Minibinder mutations against a DUF3990 protein

The starting design is a three-helix minibinder of 63 residues, set against a DUF3990 domain-containing protein from Eubacteriales. All structures and binding effects here are computed, not measured.

Target sequence: MKNLYHGTIYLFDEINVSEGRGYKDFGKGFYATAIPAHAERIAIRNKHIAERKREHMIKTQHIKLNPIIAYRYNLIFNEQIDGLSVKVFDKADSEWLRFIVSNRKVKTSAHEFDIVIGPTADAETTAIINDYYDELEAQNYSEEICQKVISELKPENLPKQYFFRTEKAIKTLSFDTIKRQVIG

Starting binder: GLTDAELVDEAIDLLIDAFQKYGEDSEEAHEIGDAVKKAHLARMSDPALQHKLRLEFADSLFG

This is the structural model for those sequences.
């Protein structure tokens, strides 16, 4: 058993892979981290994004919006994952780069793993990768271009996340005694 | 013409408009977002504001 955390602005009582957004490092699904502060930063960041979208909507649509609240969900992960397909990236290398770029280009997932564990890009890493998409494709994701991109990312401090793609994968998660906490 | 700071604000508003029209997970909104980013970066001259636009598109609006 391992403690994991999920930061969000949404209230939910069941963990659901279909409510995740696409165009992300490991695909569409449920993301969690072993570091509580990391989940809290994600929740606060998502609150800030939603507040900016709210300001834009108020200017253009005259709508009344409820308060946006950041939550940290507290989870228990059952690490006995027999019968699941799992991909682990120990570091942000060329295999990892090819994997996250392929997933970021699609609404769903560009792989069939139930669970993916590894580093995830921050905003600065994402910005660099996005600017290299054309060159990566032109060179067919050769080791040479991938290593060039990785050298610009300074990837050693990227936080690890646990990604759950399938309903079988979600069954390894349960809520802790205190399901969620208000962060802000 | 628009200043670089105004170009950042315009690019973000265009991205939000695309997300509202097509949905945040739509291929159309993401294609529009990439095109808006590239076009606005090409019109800008301040490297610090270009960097800000790249981060805003990478972090806040796709996160």

On the binder's first helix, I12 lies against target R52, while D13, I16 and D17 gather around target H56. Binder E24, D25, E27 and H30, in the following loop and second helix, mainly meet the target's R21–Y23 loop, and binder K38 pairs with target D134. The third helix covers target A123, E124 and T126 and forms salt bridges from R54 to target D131 and from D59 to target R45. Mutations are always in the binder, and each mutant is compared with the parent, the best design up to that point.

If the binder carries E24→Y/D25→Y, it is predicted to bind less strongly. In the parent, both loop acids pair with target R21. E24 also reaches target K53, and D25 hydrogen-bonds to the backbone of target G22 and Y23. The mutant has no reliable pose, but uncharged rings plausibly suit this basic patch poorly.

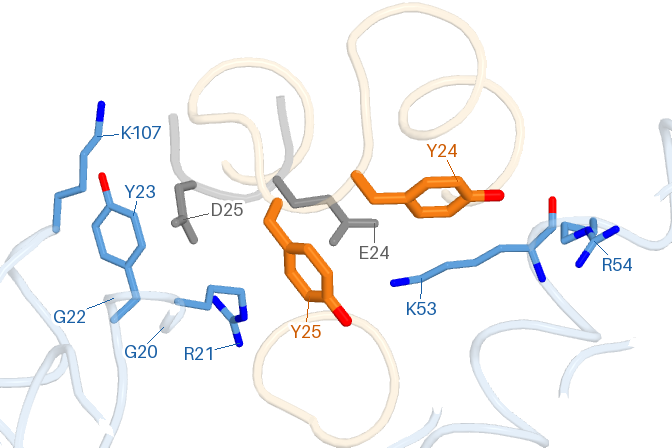
E24→Y/D25→Y near target R21, G22, Y23 and K53, with old side chains gray, new ones orange and target residues blue. Dashes in these pictures mark polar contacts in a single prediction; some don't hold up in repeat predictions, and the text doesn't count them.

With D25→I/K38→R, the modelled association seems to deteriorate. Arginine keeps the charge that K38 offers target D134, whereas isoleucine can supply neither the salt bridge nor the side-chain hydrogen bonding of D25. That makes position 25 the likelier culprit, although no convincing complex emerges to check this.

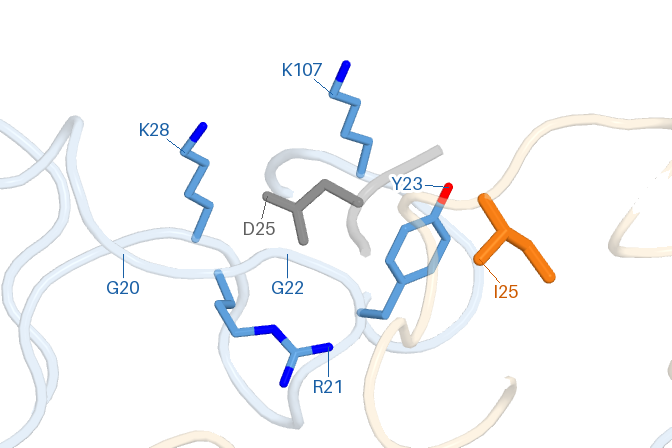
D25→I overlaid on the parent's pose, beside target R21, G22, Y23 and K28.

The predicted outcome for I16→L/E27→M, relative to the parent, is a loss. I16 rests on target H56, and E27 hydrogen-bonds to target Y23 through its backbone. Leucine is still hydrophobic and methionine has the same backbone, so these contacts do not explain the result, and the mutant's placement is uncertain.

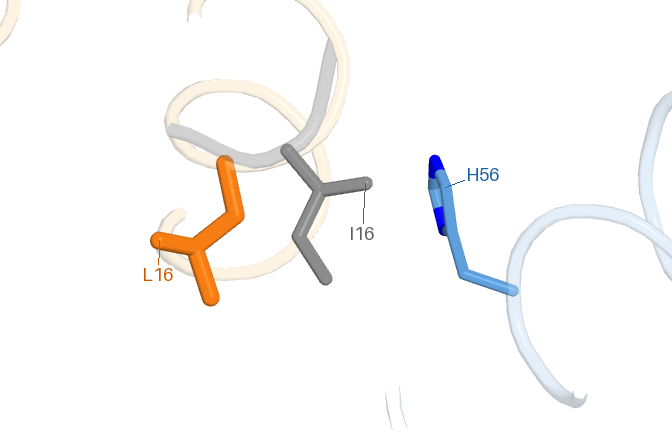
I16→L on the parent's pose, next to target H56.

Honestly, the D59→T/G63→S mutant looks like a wash in the predictions. T59 gives up the salt bridge to target R45 and only grazes it, and binder A58 loses its contact with target A123. In exchange, the S63 backbone hydrogen-bonds to target R21, and binder F62 settles against target Y23 and N130. These changes may cancel, and the parent stays.

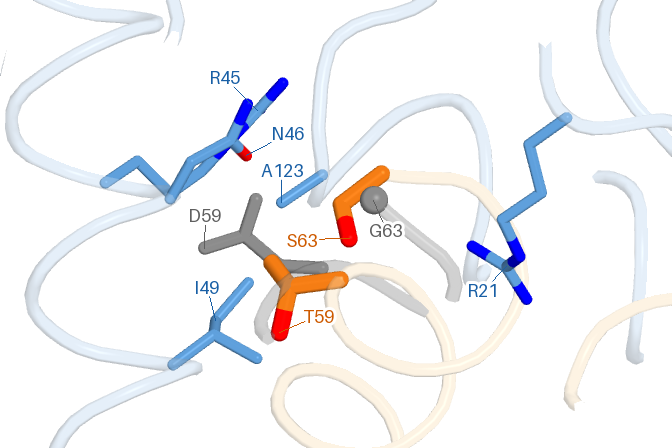
D59→T/G63→S with target R21, R45, N46, I49 and A123.

Against the parent, D13→H/E24→V likely loses on predicted binding. D13 touches and hydrogen-bonds to target H56, and E24 pairs with target R21 and K53. Removing two acids that face a basic surface could be the problem, but the mutant cannot be placed dependably and neither mutation is tested alone.

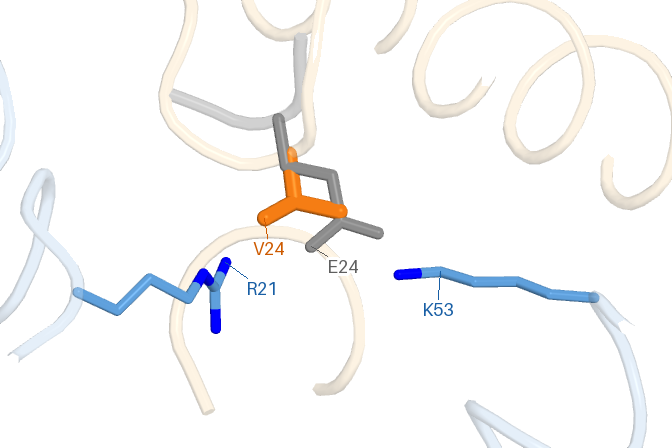
E24→V near target R21 and K53.

A58→Q appears detrimental to computed binding. The alanine methyl on the third helix fits against target A123 and T126. Glutamine is much longer and polar, and the complex becomes ill-defined with it. As this is the only mutation, a reasonable inference is that the site has little spare room.

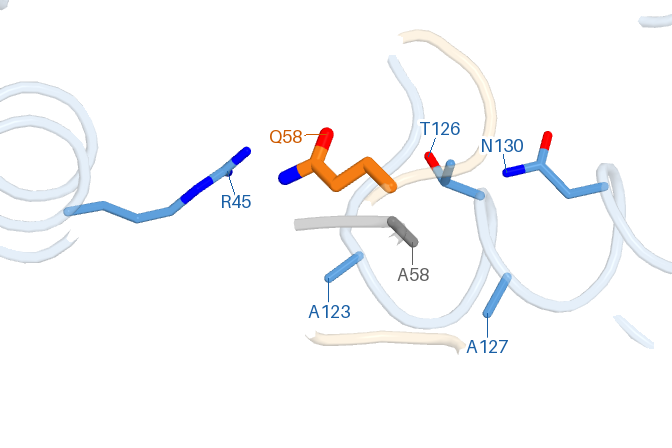
A58→Q on the parent's pose, among target R45, A123, T126, A127 and N130.

If the binder is changed by I16→T/K37→Y/K38→H, it is expected to bind more weakly. Threonine offers target H56 less nonpolar surface than I16 does, and a mostly neutral histidine is a poor stand-in for K38 opposite target D134. K37 only skims target N130 and D131. With no trustworthy pose, the blame cannot be divided.

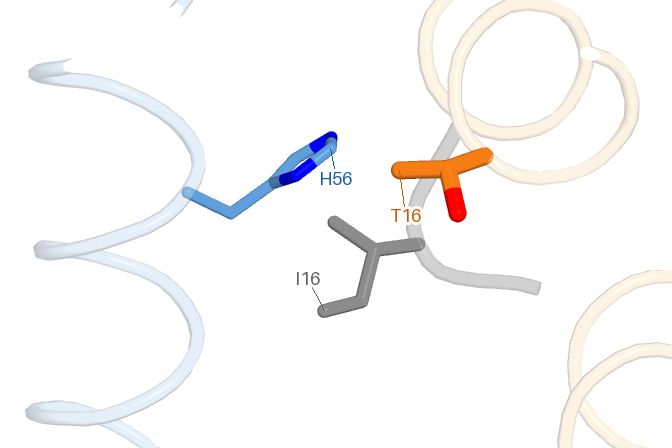
I16→T overlaid on the parent's pose, beside target H56.

With D25→W/D59→Y, the predicted association seems to weaken. Both aspartates pair with target arginines, D25 with R21 and D59 with R45, and both become bulky rings. No clear binding mode results. The earlier T59 mutant holds up without the R45 salt bridge, so losing D25 or adding bulk seems the likelier cause.

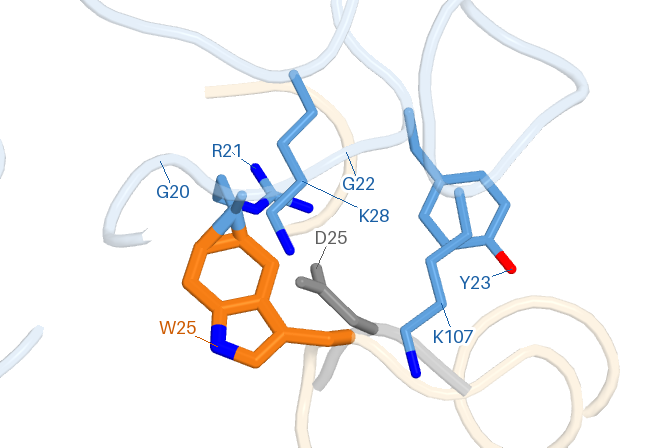
D25→W near target R21, G22, Y23, K28 and K107.

For D13→K/Q20→H/D25→L, the computed outcome is a loss against the parent. Lysine reverses the charge next to target H56, histidine replaces a glutamine that brushes target H56 and M57, and leucine removes the acid facing target R21. The pose is unresolved. Every replacement of D25 so far accompanies a loss, though always alongside other mutations.

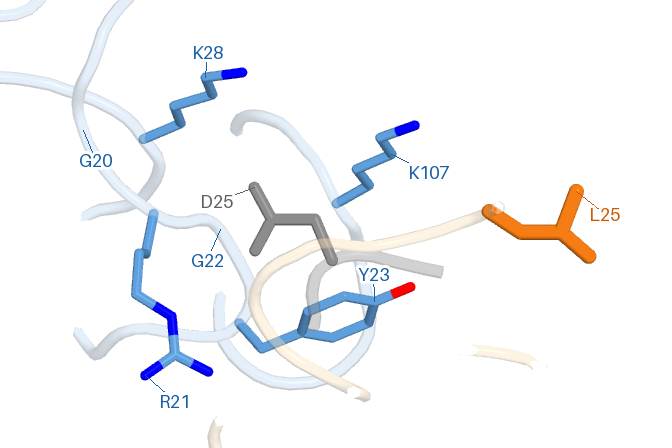
D25→L on the parent's pose, by target R21, G22 and Y23.

The D17→E/E24→L mutant looks like a step backward in the model. Glutamate keeps the charge of D17, but its extra length may misalign the hydrogen bond to target H56. Leucine cannot form E24's salt bridges with target R21 and K53. Either could matter, since the prediction settles on no firm arrangement.

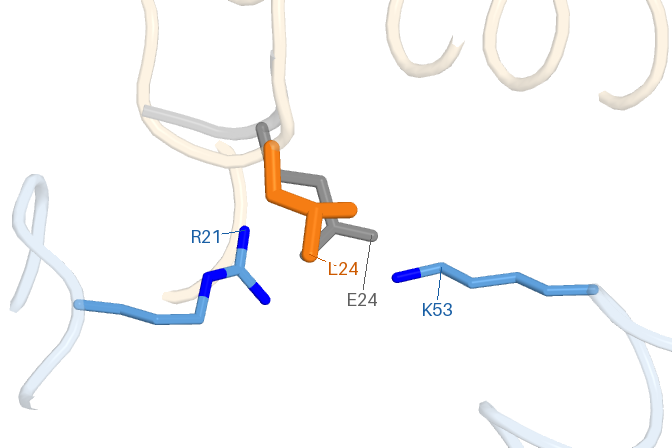
E24→L overlaid on the parent's pose, near target R21 and K53.

Against the parent, D34→W/L55→I likely wins on predicted binding. D34, on the second helix, has no lasting contact with the target, whereas W34 lays its ring on target N130. I55 covers target A123 and E124, as leucine did. The added tryptophan surface is an appealing explanation, but the two mutations are not separated. Both carry forward into the new parent.

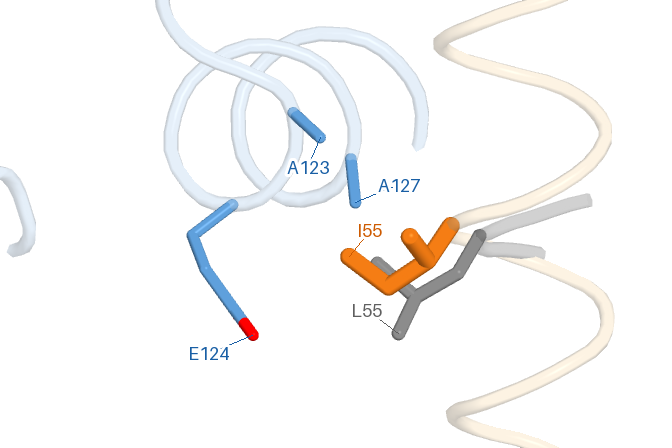
L55→I beside target A123, E124 and A127.

S26→M appears strongly detrimental to predicted binding. This loop serine makes only glancing contact with target Y23, so its contacts do not account for so large a drop, and the mutant has no credible pose. One possibility is that serine shapes the turn into the second helix, positioning its neighbours D25 and E27.

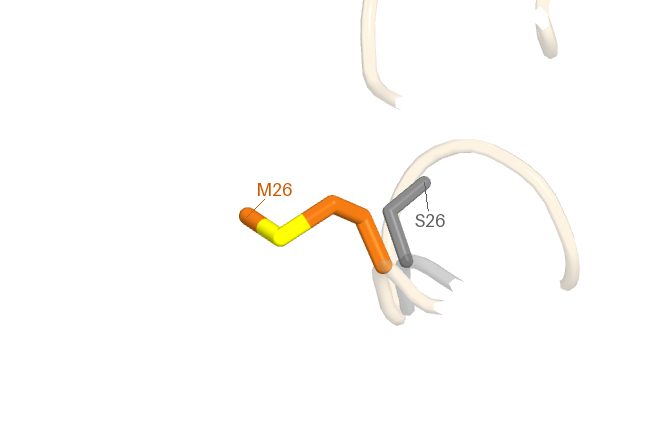
S26→M, with no target residue close enough to be drawn.

If the binder takes F62→Y, it is predicted to bind more strongly. Both rings sit against target Y23, R104 and T126, and no hydrogen bond is seen for the new hydroxyl. Elsewhere, binder K37 gains a salt bridge to target D131, so the benefit may come from a small shift in seating. Y62 joins the parent.

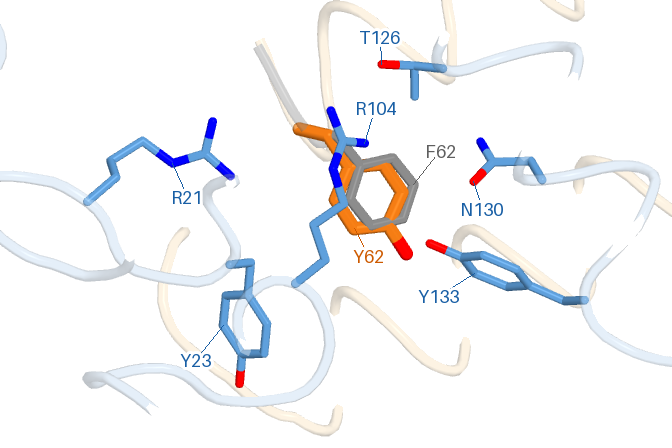
F62→Y among target R21, Y23, R104, T126, N130 and Y133.

With D59→N/S60→R, the modelled association seems to improve. N59 still leans on target R45, without the salt bridge. R60 keeps the backbone hydrogen bond to target R21, and its long side chain now lies on target I49. Binder Q20 gains contact with target M57, and binder H30 hydrogen-bonds to target R21. The salt bridges from binder E24 to target K53 and binder K37 to target D131 disappear, as does a backbone hydrogen bond from binder G63 to target K24. Better packing may outweigh these losses, and both mutations are kept.

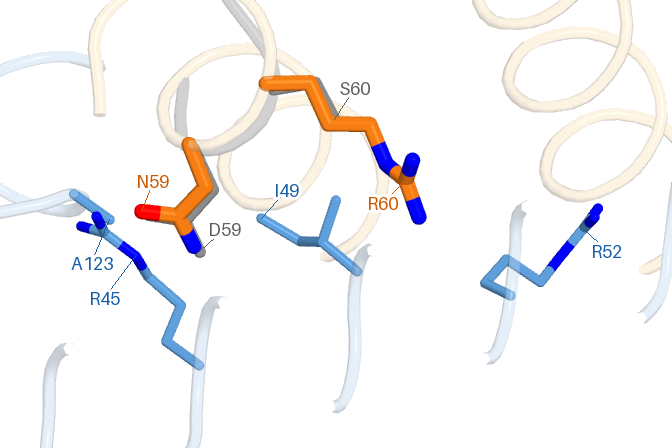
D59→N/S60→R with target R45, I49, R52 and A123.

The predicted result for R54→K/R60→M/Y62→R, compared with the parent, is a loss. K54 preserves the salt bridge to target D131. M60 touches target I49 and R52 but loses the backbone bond to target R21. R62 leaves target Y23 and R104 for the A121 backbone and D122, keeping T126, and brings its positive charge close to target R45. That repulsion and the missing ring are plausible causes. Binder E24 regains target K53, but binder D9, Q20 and H30 lose their links to target R52, M57 and R21, respectively.

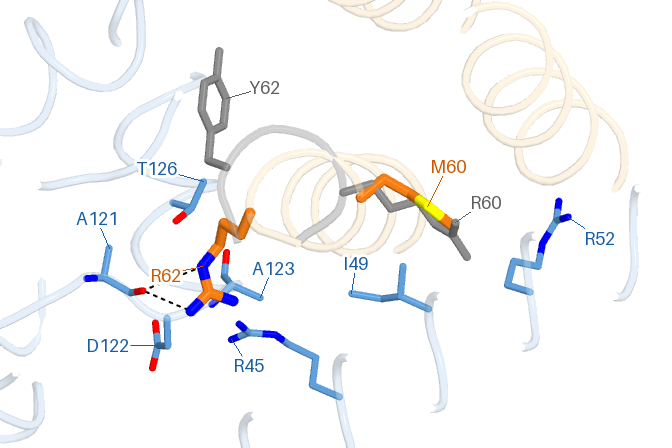
R60→M/Y62→R near target R45, I49, R52, A121, D122 and T126.

The D9→P/Q20→E/Y62→F mutant looks like an improvement in the predictions. P9, in the first helix, gives up the salt bridge to target R52 but retains the backbone hydrogen bond. E20 stays on target M57 and adds packing and a salt bridge with target K53. F62 returns to the original residue and still meets target Y23, R104 and T126. Since tyrosine does better when tested alone, the gain probably comes from the other mutations, perhaps the new charge pair. All three carry forward.

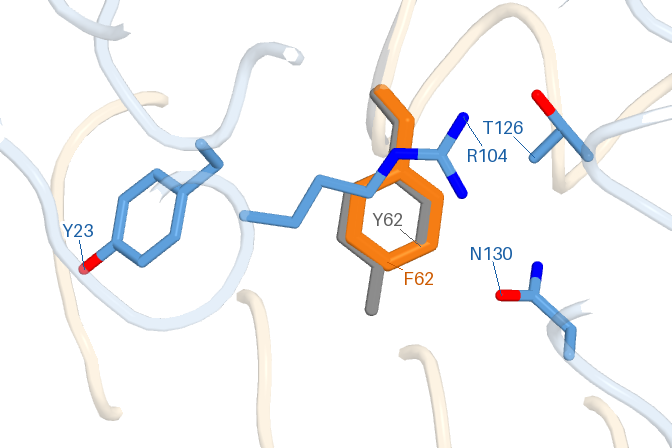
Y62→F among target Y23, R104, T126 and N130.

This mutant is the best overall, with a confidently modelled interface and far better predicted binding than the start. It differs from the start by D9→P/Q20→E/D34→W/L55→I/D59→N/S60→R.

Final binder: GLTDAELVPEAIDLLIDAFEKYGEDSEEAHEIGWAVKKAHLARMSDPALQHKLRIEFANRLFG

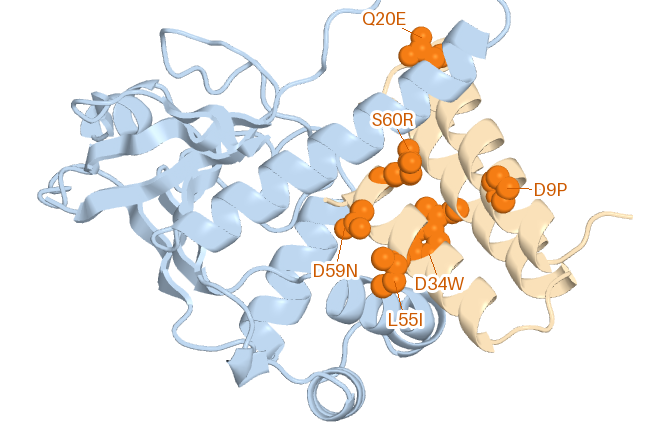
The whole final complex, with the target pale blue, the binder pale orange and side chains that differ from the start as orange spheres.

Against the target helix bearing R52, K53, H56 and M57, the predictions favor isoleucines at binder positions 12 and 16, flanked by acids at 13, 17 and 20. At the target's R21–Y23 loop, they favor keeping binder D25, S26, E27 and H30. Mutants with nonpolar or aromatic residues at 24 or 25 all fare worse, although E24 has no steady contact in the final complex.

Across the rest of the face, the predictions favor binder W34 on target N130 and Y133, a positive residue at 54 for target D131, I55 on target A123 and E124, and a small residue at 58. Binder position 59 need not be acidic, R60 supplies a long side chain for target I49, and 62 suits an aromatic ring against target Y23, R104 and T126. The clearest things to avoid are methionine at 26 and glutamine at 58, each predicted to weaken binding on its own. Arginine at 62, near target R45, is also suspect.